Building an antibody interface on a DUF1486 family protein

How does an antibody hold a surface that is acidic in one place, greasy in the next and dotted with histidines? That is the problem here. The target is a DUF1486 family protein, and the site joins a helix rich in Glu and Asp to neighboring strands where acids alternate with Val, Phe, Thr and His. Positive charge looks useful, but each charge needs a partner, and the greasy patches need a close fit. All structures and outcomes below are computed predictions; no experiment stands behind any of them.

Target sequence: MTDYAERVHEYYDAVDADRIDDLLDLFADDVVYDRPGQPPIEGKAELEAFYREGRPLEDGSHTVHDVLVDGSRAAVRGTFSGVQDGEDVEFGFADVHVFEDGRIAERYTYTDRDTV

Starting antibody, heavy-chain and light-chain variable domains: VH: EVKLHQSGAELVNPGASVKISCKAPGYSSNLPIAEWVKQRPGHGLEWIGEISAGFGFTNYNEKFKDKATFTADTSSNTAYMQLSSLTSDDSAVYYCAKMQLDYWGQGTTVTVSS VL: DIELTQSPSSMYASLGERVTITCKASQDIYHKVNWFQQKPGKSPKTLIYHTDKLMDGVPSRFSGSGSGQDYSLIISSLEFEDMGIYYCLQAVITPFTFGGGTKLELK

Co-folded model of the target and the binder:
Amino acid sequence: MTDYAERVHEYYDAVDADRIDDLLDLFADDVVYDRPGQPPIEGKAELEAFYREGRPLEDGSHTVHDVLVDGSRAAVRGTFSGVQDGEDVEFGFADVHVFEDGRIAERYTYTDRDTV
Amino acid sequence: EVKLHQSGAELVNPGASVKISCKAPGYSSNLPIAEWVKQRPGHGLEWIGEISAGFGFTNYNEKFKDKATFTADTSSNTAYMQLSSLTSDDSAVYYCAKMQLDYWGQGTTVTVSS
Amino acid sequence: DIELTQSPSSMYASLGERVTITCKASQDIYHKVNWFQQKPGKSPKTLIYHTDKLMDGVPSRFSGSGSGQDYSLIISSLEFEDMGIYYCLQAVITPFTFGGGTKLELK
Repeated sequence: MTDYAERVHEYYDAVDADRIDDLLDLFADDVVYDRPGQPPIEGKAELEAFYREGRPLEDGSHTVHDVLVDGSRAAVRGTFSGVQDGEDVEFGFADVHVFEDGRIAERYTYTDRDTV
Repeated sequence: EVKLHQSGAELVNPGASVKISCKAPGYSSNLPIAEWVKQRPGHGLEWIGEISAGFGFTNYNEKFKDKATFTADTSSNTAYMQLSSLTSDDSAVYYCAKMQLDYWGQGTTVTVSS
Repeated sequence: DIELTQSPSSMYASLGERVTITCKASQDIYHKVNWFQQKPGKSPKTLIYHTDKLMDGVPSRFSGSGSGQDYSLIISSLEFEDMGIYYCLQAVITPFTFGGGTKLELK
């Protein structure tokens, strides 16, 4: 039995803890990750490079306010607090996680900002 | 170093309403979120809820949804919490905060006269 | 709602002593635990977020640990300025909830 709400919390736990190997294990090999102001990341190799080297946000903390699950989709509403370019930032976000075989196959991020 | 500034203490009658302001001086409009916390002596801290002016949402602790109303004025970087139908249980210190950034207001004491 | 049980509710400790404060949740909270310090007459101060990450300016004698339902705040060597009340908070799902607090007093 797959509890997609649990998977969502595991994702934010891993990314906030900088546990990159645990984080990557939550994704499908052929994942598509689409985020504001950037071209989509395609496949786990690009995703790994993003999380290890390319992510612009530091010292991050995601605060989850809602998790809504319908079938294989989980929608999250929350806030992010962290550091970008040496300055404190916070913003509201919505993430949609689309699961296949218990792993995140598609991920869409929306924010109250132009880019992340 | 920069802190949230709250409106002053209130002494009010039972059944009245009070509106507490929380101003975020002098920093980026990209920090539009305010959380509200209640503290009574002997009762610790309680999370009342939050407002995000960016997405225009509010999220209330169910316990307070008929007591508290959040609004914000993004042009002045000010968040507000209105408490309605006050009783002695509402006598407390109320904080606004951005807890993840360690920004806290100085607290607003509300005293409901008996 | 997720209930947090903090222990002890109060304690006395000597300067230089190692202090441990625990926070037990009613369900898994996925390391989403924050710790706050409040001194008399002052606003709370955020010390630690996400179980073990120190806010800037927090002395390194503070640390956090835990997983699942069981979390701890540790002060490796107590200093005079560490007296006050400590609270844990779960930030995994709304409503966010605080522990009952731990009053730390100098012996």

Residues are numbered sequentially along each chain. In the starting model, heavy-chain Lys98 pairs with the target's Glu90, and light-chain Lys32 with its Asp16. Heavy-chain Phe55 and light-chain Phe96 supply aromatic packing. This is the first template; each step makes its swaps on the current one.

What happens when two side chains change shape but keep their character, as in heavy-chain p.Ile33Leu / light-chain p.Lys32Arg? The pair is predicted to be strongly deleterious, and the template stays. Ile33 packs on the target's Thr79 and Glu90; Lys32 bridges to Asp16 and hydrogen-bonds to the backbone of His62. With the swaps, the model no longer places the binder confidently. Perhaps shape matters here as well as charge and greasiness, though the pair can't say which swap hurts.

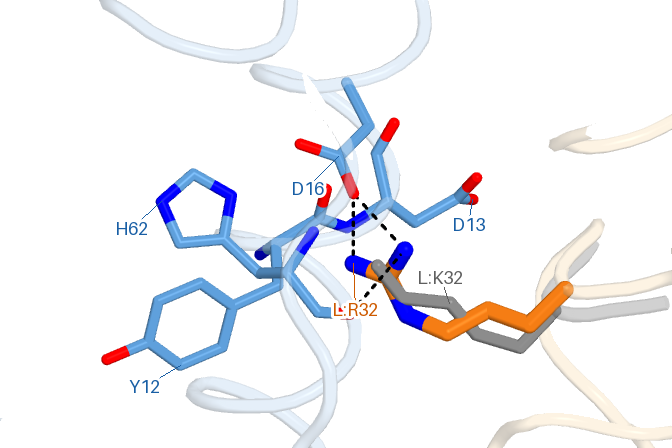
Light-chain p.Lys32Arg, with the old side chain in gray, the new one in orange and the target's Tyr12, Asp13, Asp16 and His62 in blue. These views use one predicted model apiece and draw its polar contacts as dashes; the text follows the consensus of the predictions, so the two can differ.

Can the site do with less grease, through heavy-chain p.Phe55Asp / light-chain p.Val92Thr? This ranks far worse, so the template is kept. Phe55 packs on the target's Gly92, Phe93, Thr111 and Asp112, while Val92 packs on His9. Neither replacement has a reliable position in the model. Asp lacks the broad aromatic face that Phe55 uses in this template, which may contribute.

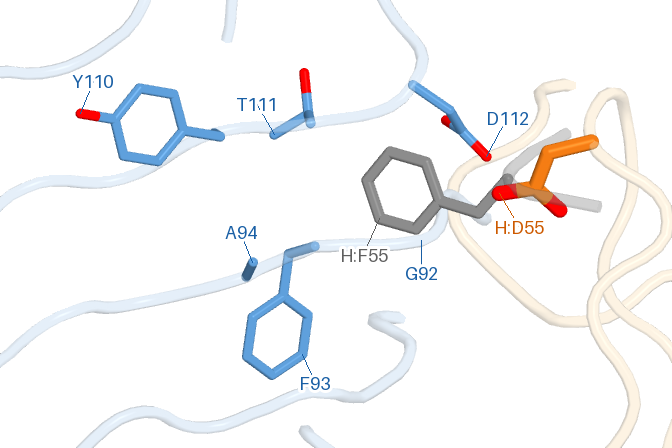
Heavy-chain p.Phe55Asp, the variant laid onto the earlier design's pose, near the target's Gly92, Phe93, Thr111 and Asp112.

What if a bare glycine gains a long positive side chain while an aromatic shrinks: heavy-chain p.Gly54Arg / light-chain p.Phe96Leu? The pair is predicted to be strongly beneficial and becomes the template. Arg54 lightly touches the target's Asp112 and Arg113, and Leu96 only grazes Thr63. Elsewhere, heavy-chain Asn30 and light-chain Val92 gain backbone pairings with Glu90 and Val64. Opposite charge near Asp112 may help, but such light contacts don't fully explain so large a gain.

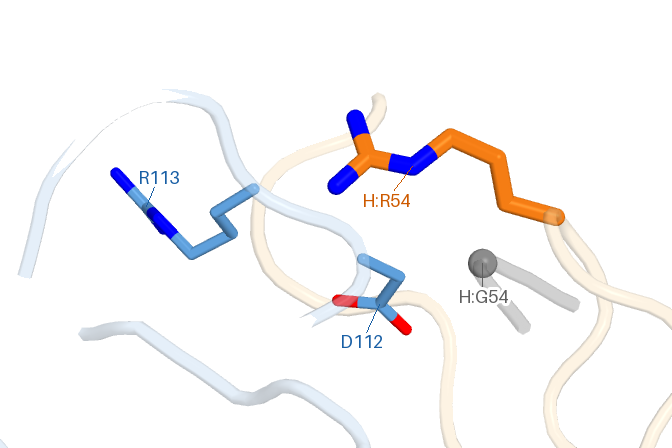
Heavy-chain p.Gly54Arg, the old binder laid onto the new pose, beside the target's Asp112 and Arg113.

Is there room for bulk on the light-chain side, with light-chain p.His31Trp / p.Thr94Lys? The new pair underperforms badly in silico, and the template stands. His31 hydrogen-bonds to the target's Asp13 and packs on it; Thr94 packs on His65 and pairs through its backbone with Val64. The model loses a trustworthy placement after the swaps. Both newcomers are larger than the residues they replace, so crowding is a possible cause.

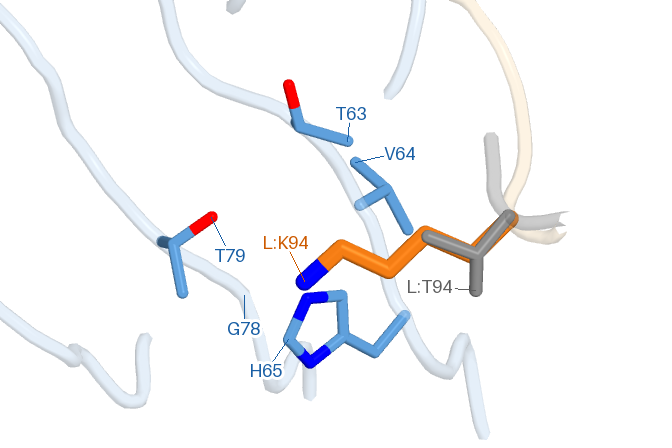
Light-chain p.Thr94Lys, the variant laid onto the earlier design's pose, near the target's Thr63, Val64 and His65.

Does a gentle trim fare differently, as in light-chain p.Tyr49Arg / p.Ile93Val? This step is predicted to be neutral, and the template is not replaced. Tyr49 grazes the target's Asp59, whereas Arg49 grazes Ser61. Ile93 packs on Val64; the smaller Val93 makes only light contact with His9, Thr63 and Val64. Heavy-chain contacts shift too: Asn59 gains a hydrogen bond to Arg77, while Asn30 loses its backbone pairing with Glu90. These gains and losses may roughly cancel.

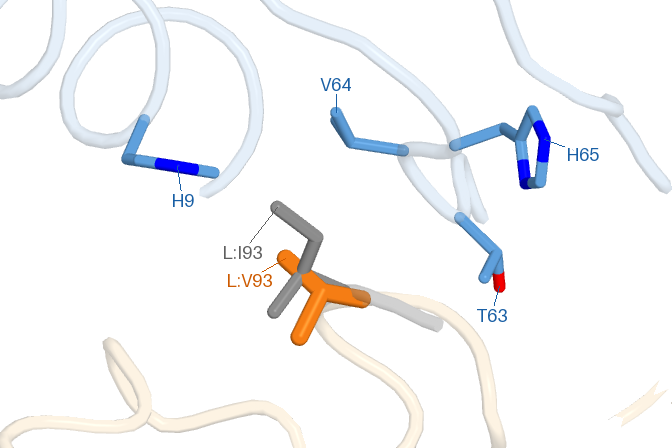
Light-chain p.Ile93Val, near the target's His9, Thr63, Val64 and His65.

How much does a full positive charge matter opposite an acid? Consider heavy-chain p.Lys98His / light-chain p.Tyr30Phe. Predicted affinity is far lower, and the template holds. Lys98 forms a salt bridge with the target's Glu90; His98 keeps a hydrogen bond and packing there, but not the salt bridge. Phe30 packs on the same Glu6, His9, Glu10 and Asp13 as Tyr30 did. The weaker charge pairing is a plausible reason, though the two swaps are not separated.

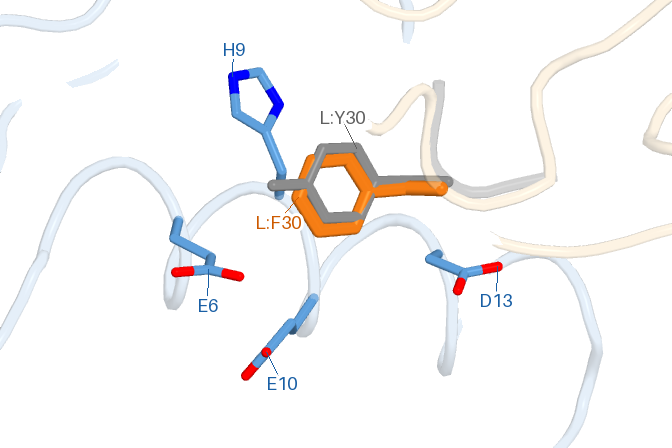
Light-chain p.Tyr30Phe, near the target's Glu6, His9, Glu10 and Asp13.

What if two tyrosines become aliphatic, with heavy-chain p.Tyr103Leu / light-chain p.Tyr30Ile? The result ranks far worse, leaving the template in place. Tyr103 hydrogen-bonds to the target's Asp88, and Tyr30 packs along the acidic helix. Neither new residue can be positioned with confidence. Leucine's side chain cannot make a hydrogen bond to Asp88, a likely cost, but the share owed to each swap is unknown.

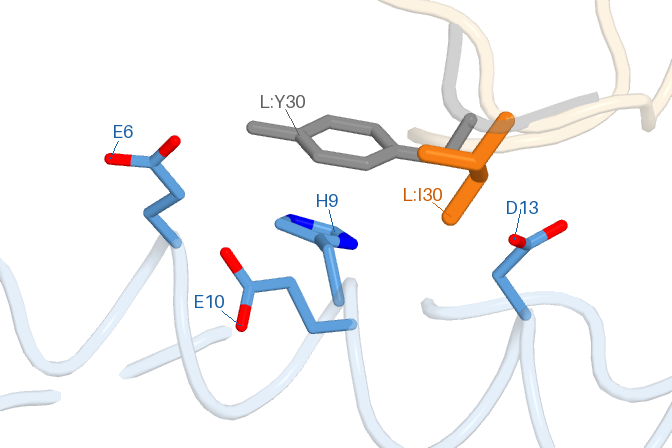
Light-chain p.Tyr30Ile, near the target's Glu6, His9, Glu10 and Asp13.

Trimming Ile93 has been tried; what about enlarging it, in heavy-chain p.Phe57His / light-chain p.Ile93Phe? That is predicted to be severely damaging, so the template doesn't change. Phe57's light touches on the target's Gly92 and Asp112 disappear with His57. Phe93 packs on His9 instead of Val64, and neighboring Val92 and Thr94 lose their backbone pairings with Val64. The larger ring may disturb that pairing, but His57 changes at the same time.

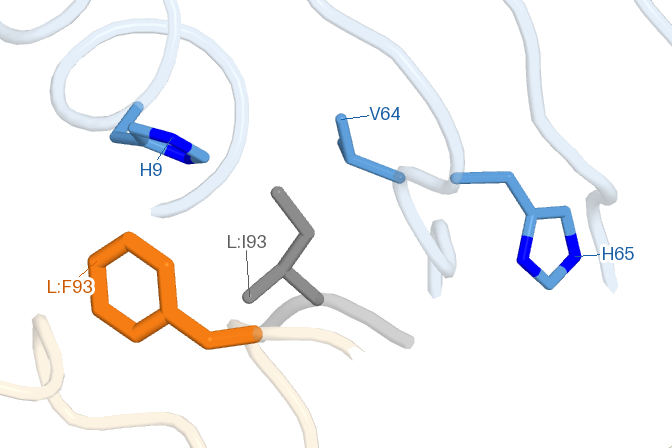
Light-chain p.Ile93Phe, near the target's His9, Val64 and His65.

Can slightly larger polar residues find partners, as in heavy-chain p.Ser52Asn / light-chain p.Ala91Thr? Yes: the pair is predicted to be advantageous, and it becomes the template. Ser52 only grazes the target's Asp112, while Asn52 hydrogen-bonds to it. At position 91 the binder's backbone now hydrogen-bonds to Thr63. Heavy-chain Glu50 and Asn59 also gain hydrogen bonds, to Thr79 and Arg77. Added polar contacts probably help, with the credit shared.

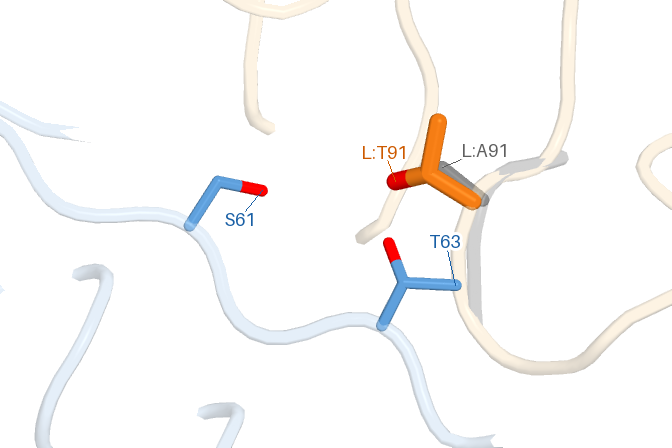
Light-chain p.Ala91Thr, near the target's Ser61 and Thr63.

Would a smaller hydroxyl and a returning aromatic do as well: light-chain p.Thr91Ser / p.Leu96Phe? They rank far worse together, and the template remains. Thr91 has its backbone hydrogen bond to the target's Thr63, which Leu96 lightly touches. Now the model offers no dependable arrangement for either replacement. Restoring the bulkier Phe96 may crowd this template, but Ser91 could equally be involved.

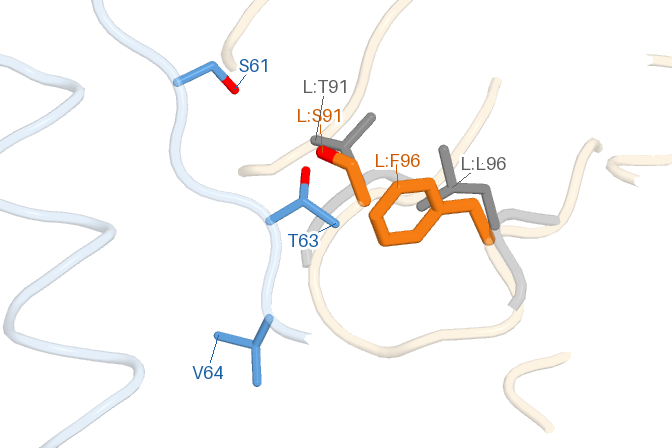
Light-chain p.Thr91Ser / p.Leu96Phe, the variant laid onto the earlier design's pose, near the target's Ser61, Thr63 and Val64.

With so many acids about, why not add another lysine: heavy-chain p.Pro32Lys / p.Phe55Asn? This step is predicted to be highly deleterious; the template stays put. Pro32 packs on the target's Glu90 and Phe55 on Asp112. In the variant the binder sits differently: Lys32 pairs with Asp30 and Asn55 grazes Tyr108. A new positive charge can find an acid in the wrong place, which may be what happens here.

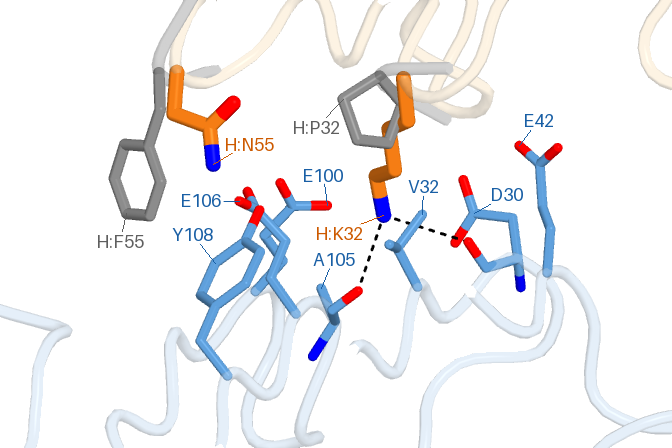
Heavy-chain p.Pro32Lys / p.Phe55Asn, the old binder laid onto the new pose, near the target's Asp30, Val32, Ala105 and Tyr108.

Could aromatics replace the arginine and a nearby leucine, in heavy-chain p.Arg54Tyr / p.Leu101Phe? Predicted affinity falls sharply, and the template survives. Arg54 now has a salt bridge with the target's Asp112, which Tyr54 merely grazes. Leu101 packs on Ser81, Asp88 and Glu90, but Phe101 finds no lasting contact. Loss of the charge pair is a reasonable part of the explanation, alongside the lost packing.

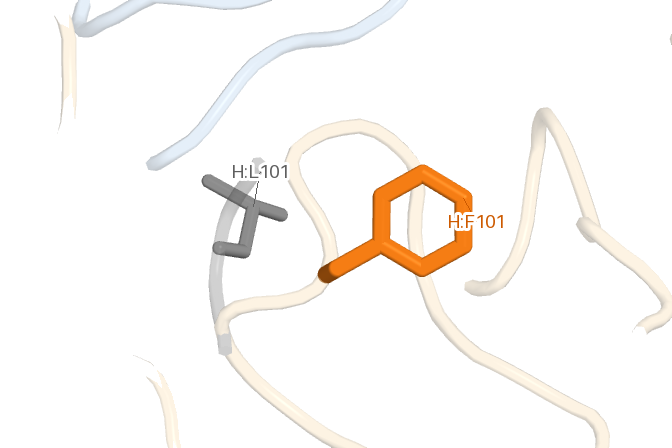
Heavy-chain p.Leu101Phe, the old binder laid onto the new pose, with no target residue close enough to be drawn.

Does reaching farther help, through heavy-chain p.Asn59Gln / light-chain p.Thr94Tyr? It is predicted to be very damaging, and the template is retained. Asn59 packs on the target's His65 and hydrogen-bonds to Arg77; Thr94 hydrogen-bonds to His65 while its backbone pairs with Val64. Once both are enlarged, no convincing placement emerges. Extra size may be poorly accommodated around His65, though either swap could be to blame.

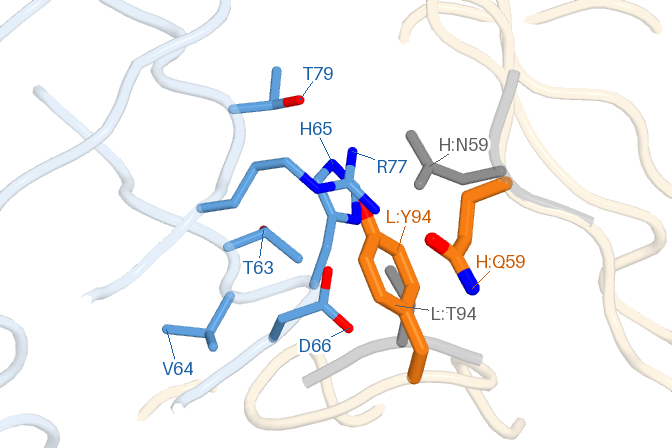
Light-chain p.Thr94Tyr and heavy-chain p.Asn59Gln, the variant laid onto the earlier design's pose, near the target's Val64, His65 and Arg77.

Can new salt bridges on the helix pay for a lost leucine, with heavy-chain p.Leu101Gly / light-chain p.Tyr30Arg? No, the combination ranks far worse and the template carries on. Arg30 does pair with the target's Glu6 and Asp13 and still packs on His9. Gly101, however, has no steady contact, and neighboring Gln100 stops packing on Ser61. Glycine has no side chain to replace leucine's packing, a likely cost that the added charge pairs don't cover.

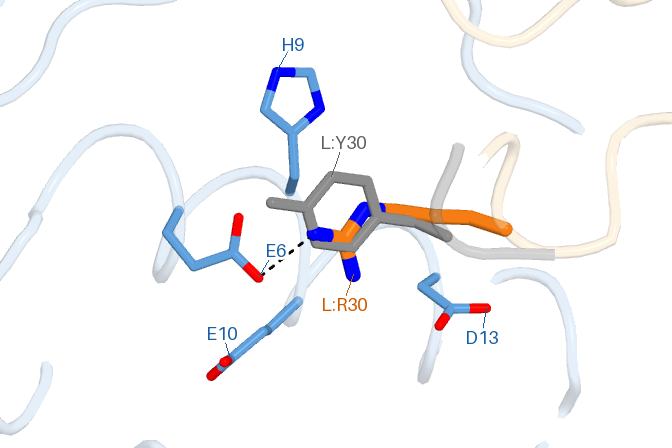
Light-chain p.Tyr30Arg, near the target's Glu6, His9, Glu10 and Asp13.

Asp55 returns in a new setting: what does heavy-chain p.Phe55Asp / p.Asp102Arg do? This time the step outperforms the template in silico and replaces it. Phe55 packs only on the target's Asp112 in this template, so there is less packing to lose, but Asp55 now places like charge near that acid. Arg102 lightly touches Asp59, Ser61 and Ser81, where Asp102 had no steady contact. Positive charge near Asp59 may help; the contacts don't settle which swap matters.

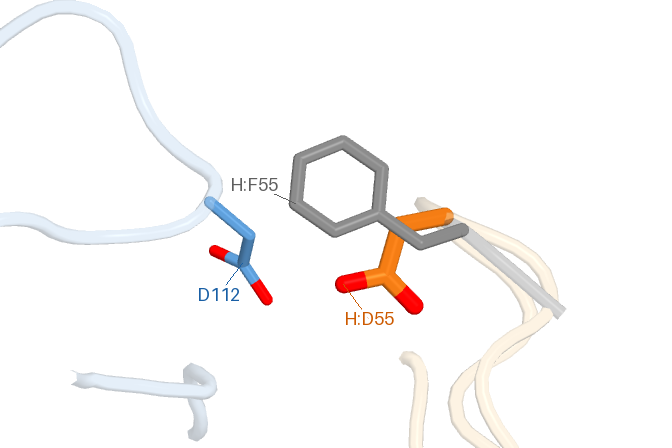
Heavy-chain p.Phe55Asp, near the target's Asp112.

Finally, can a new charge pair offset a lost hydrogen bond, in heavy-chain p.Asn30Arg / p.Glu50Gly? The pair is predicted to be tolerated, with no clear change, so the template is not replaced. Arg30 gains a salt bridge with the target's Glu87 and keeps its packing on Val89 and backbone pairing with Glu90. Gly50 gives up Glu50's hydrogen bond to His65. The gain and loss may balance.

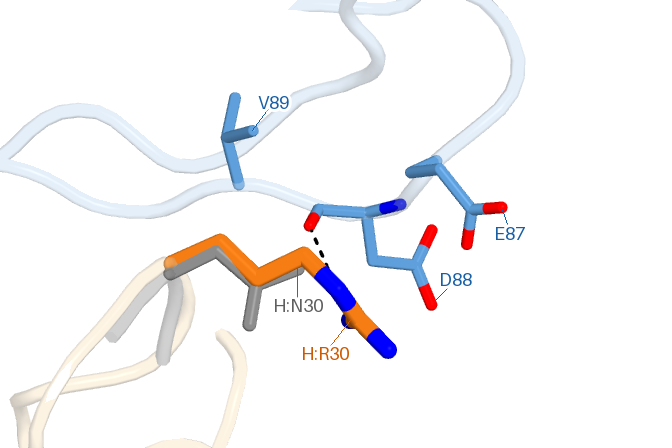
Heavy-chain p.Asn30Arg, near the target's Glu87, Asp88 and Val89.

The best design overall is therefore the template set by p.Phe55Asp / p.Asp102Arg, which also carries the swaps at heavy-chain 52 and 54 and light-chain 91 and 96. It is predicted to rank far better than the starting antibody.

Final antibody, heavy-chain and light-chain variable domains: VH: EVKLHQSGAELVNPGASVKISCKAPGYSSNLPIAEWVKQRPGHGLEWIGEINARDGFTNYNEKFKDKATFTADTSSNTAYMQLSSLTSDDSAVYYCAKMQLRYWGQGTTVTVSS VL: DIELTQSPSSMYASLGERVTITCKASQDIYHKVNWFQQKPGKSPKTLIYHTDKLMDGVPSRFSGSGSGQDYSLIISSLEFEDMGIYYCLQTVITPLTFGGGTKLELK

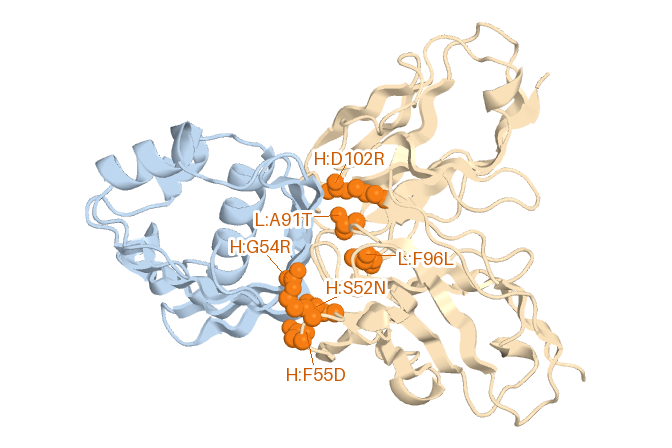
The whole final complex, with the target in pale blue, the binder in pale orange and the side chains that differ from the start as orange spheres.

What, then, does this target want from a binder? On the heavy chain, the predictions favor positive charge facing acids: Lys98 toward the target's Glu90 and Arg54 toward Asp112, with Asn52 adding a hydrogen bond to Asp112. They also favor compact Pro32 and Ile33 beside Glu90, and Asn59 reaching His65 and Arg77. Leu101 looks worth keeping, since both Phe and Gly lose its contacts in losing pairs, although it is not among the final model's listed contacts. Position 55 depends on its setting: Asp appears in both a losing and a winning pair.

On the light chain, the predictions favor Tyr30 against His9 and Asp13, His31 bonded to Asp13, and Lys32 paired with Asp16. Near the target's Thr63 to His65 strand they favor modest side chains: Thr91, Ile93, Thr94 and Leu96. Val93 is tolerated alongside Arg49, while Phe93 falls in a losing pair.

What is best avoided? Bulk at light-chain 94, loss of full positive charge at heavy-chain 98 or 54, and the assumption that any extra charge helps: Lys32 on the heavy chain comes with a displaced pose, and Arg30 on the light chain sits in a losing pair despite its new salt bridges. Because every step joins two swaps, these are leanings to test one residue at a time.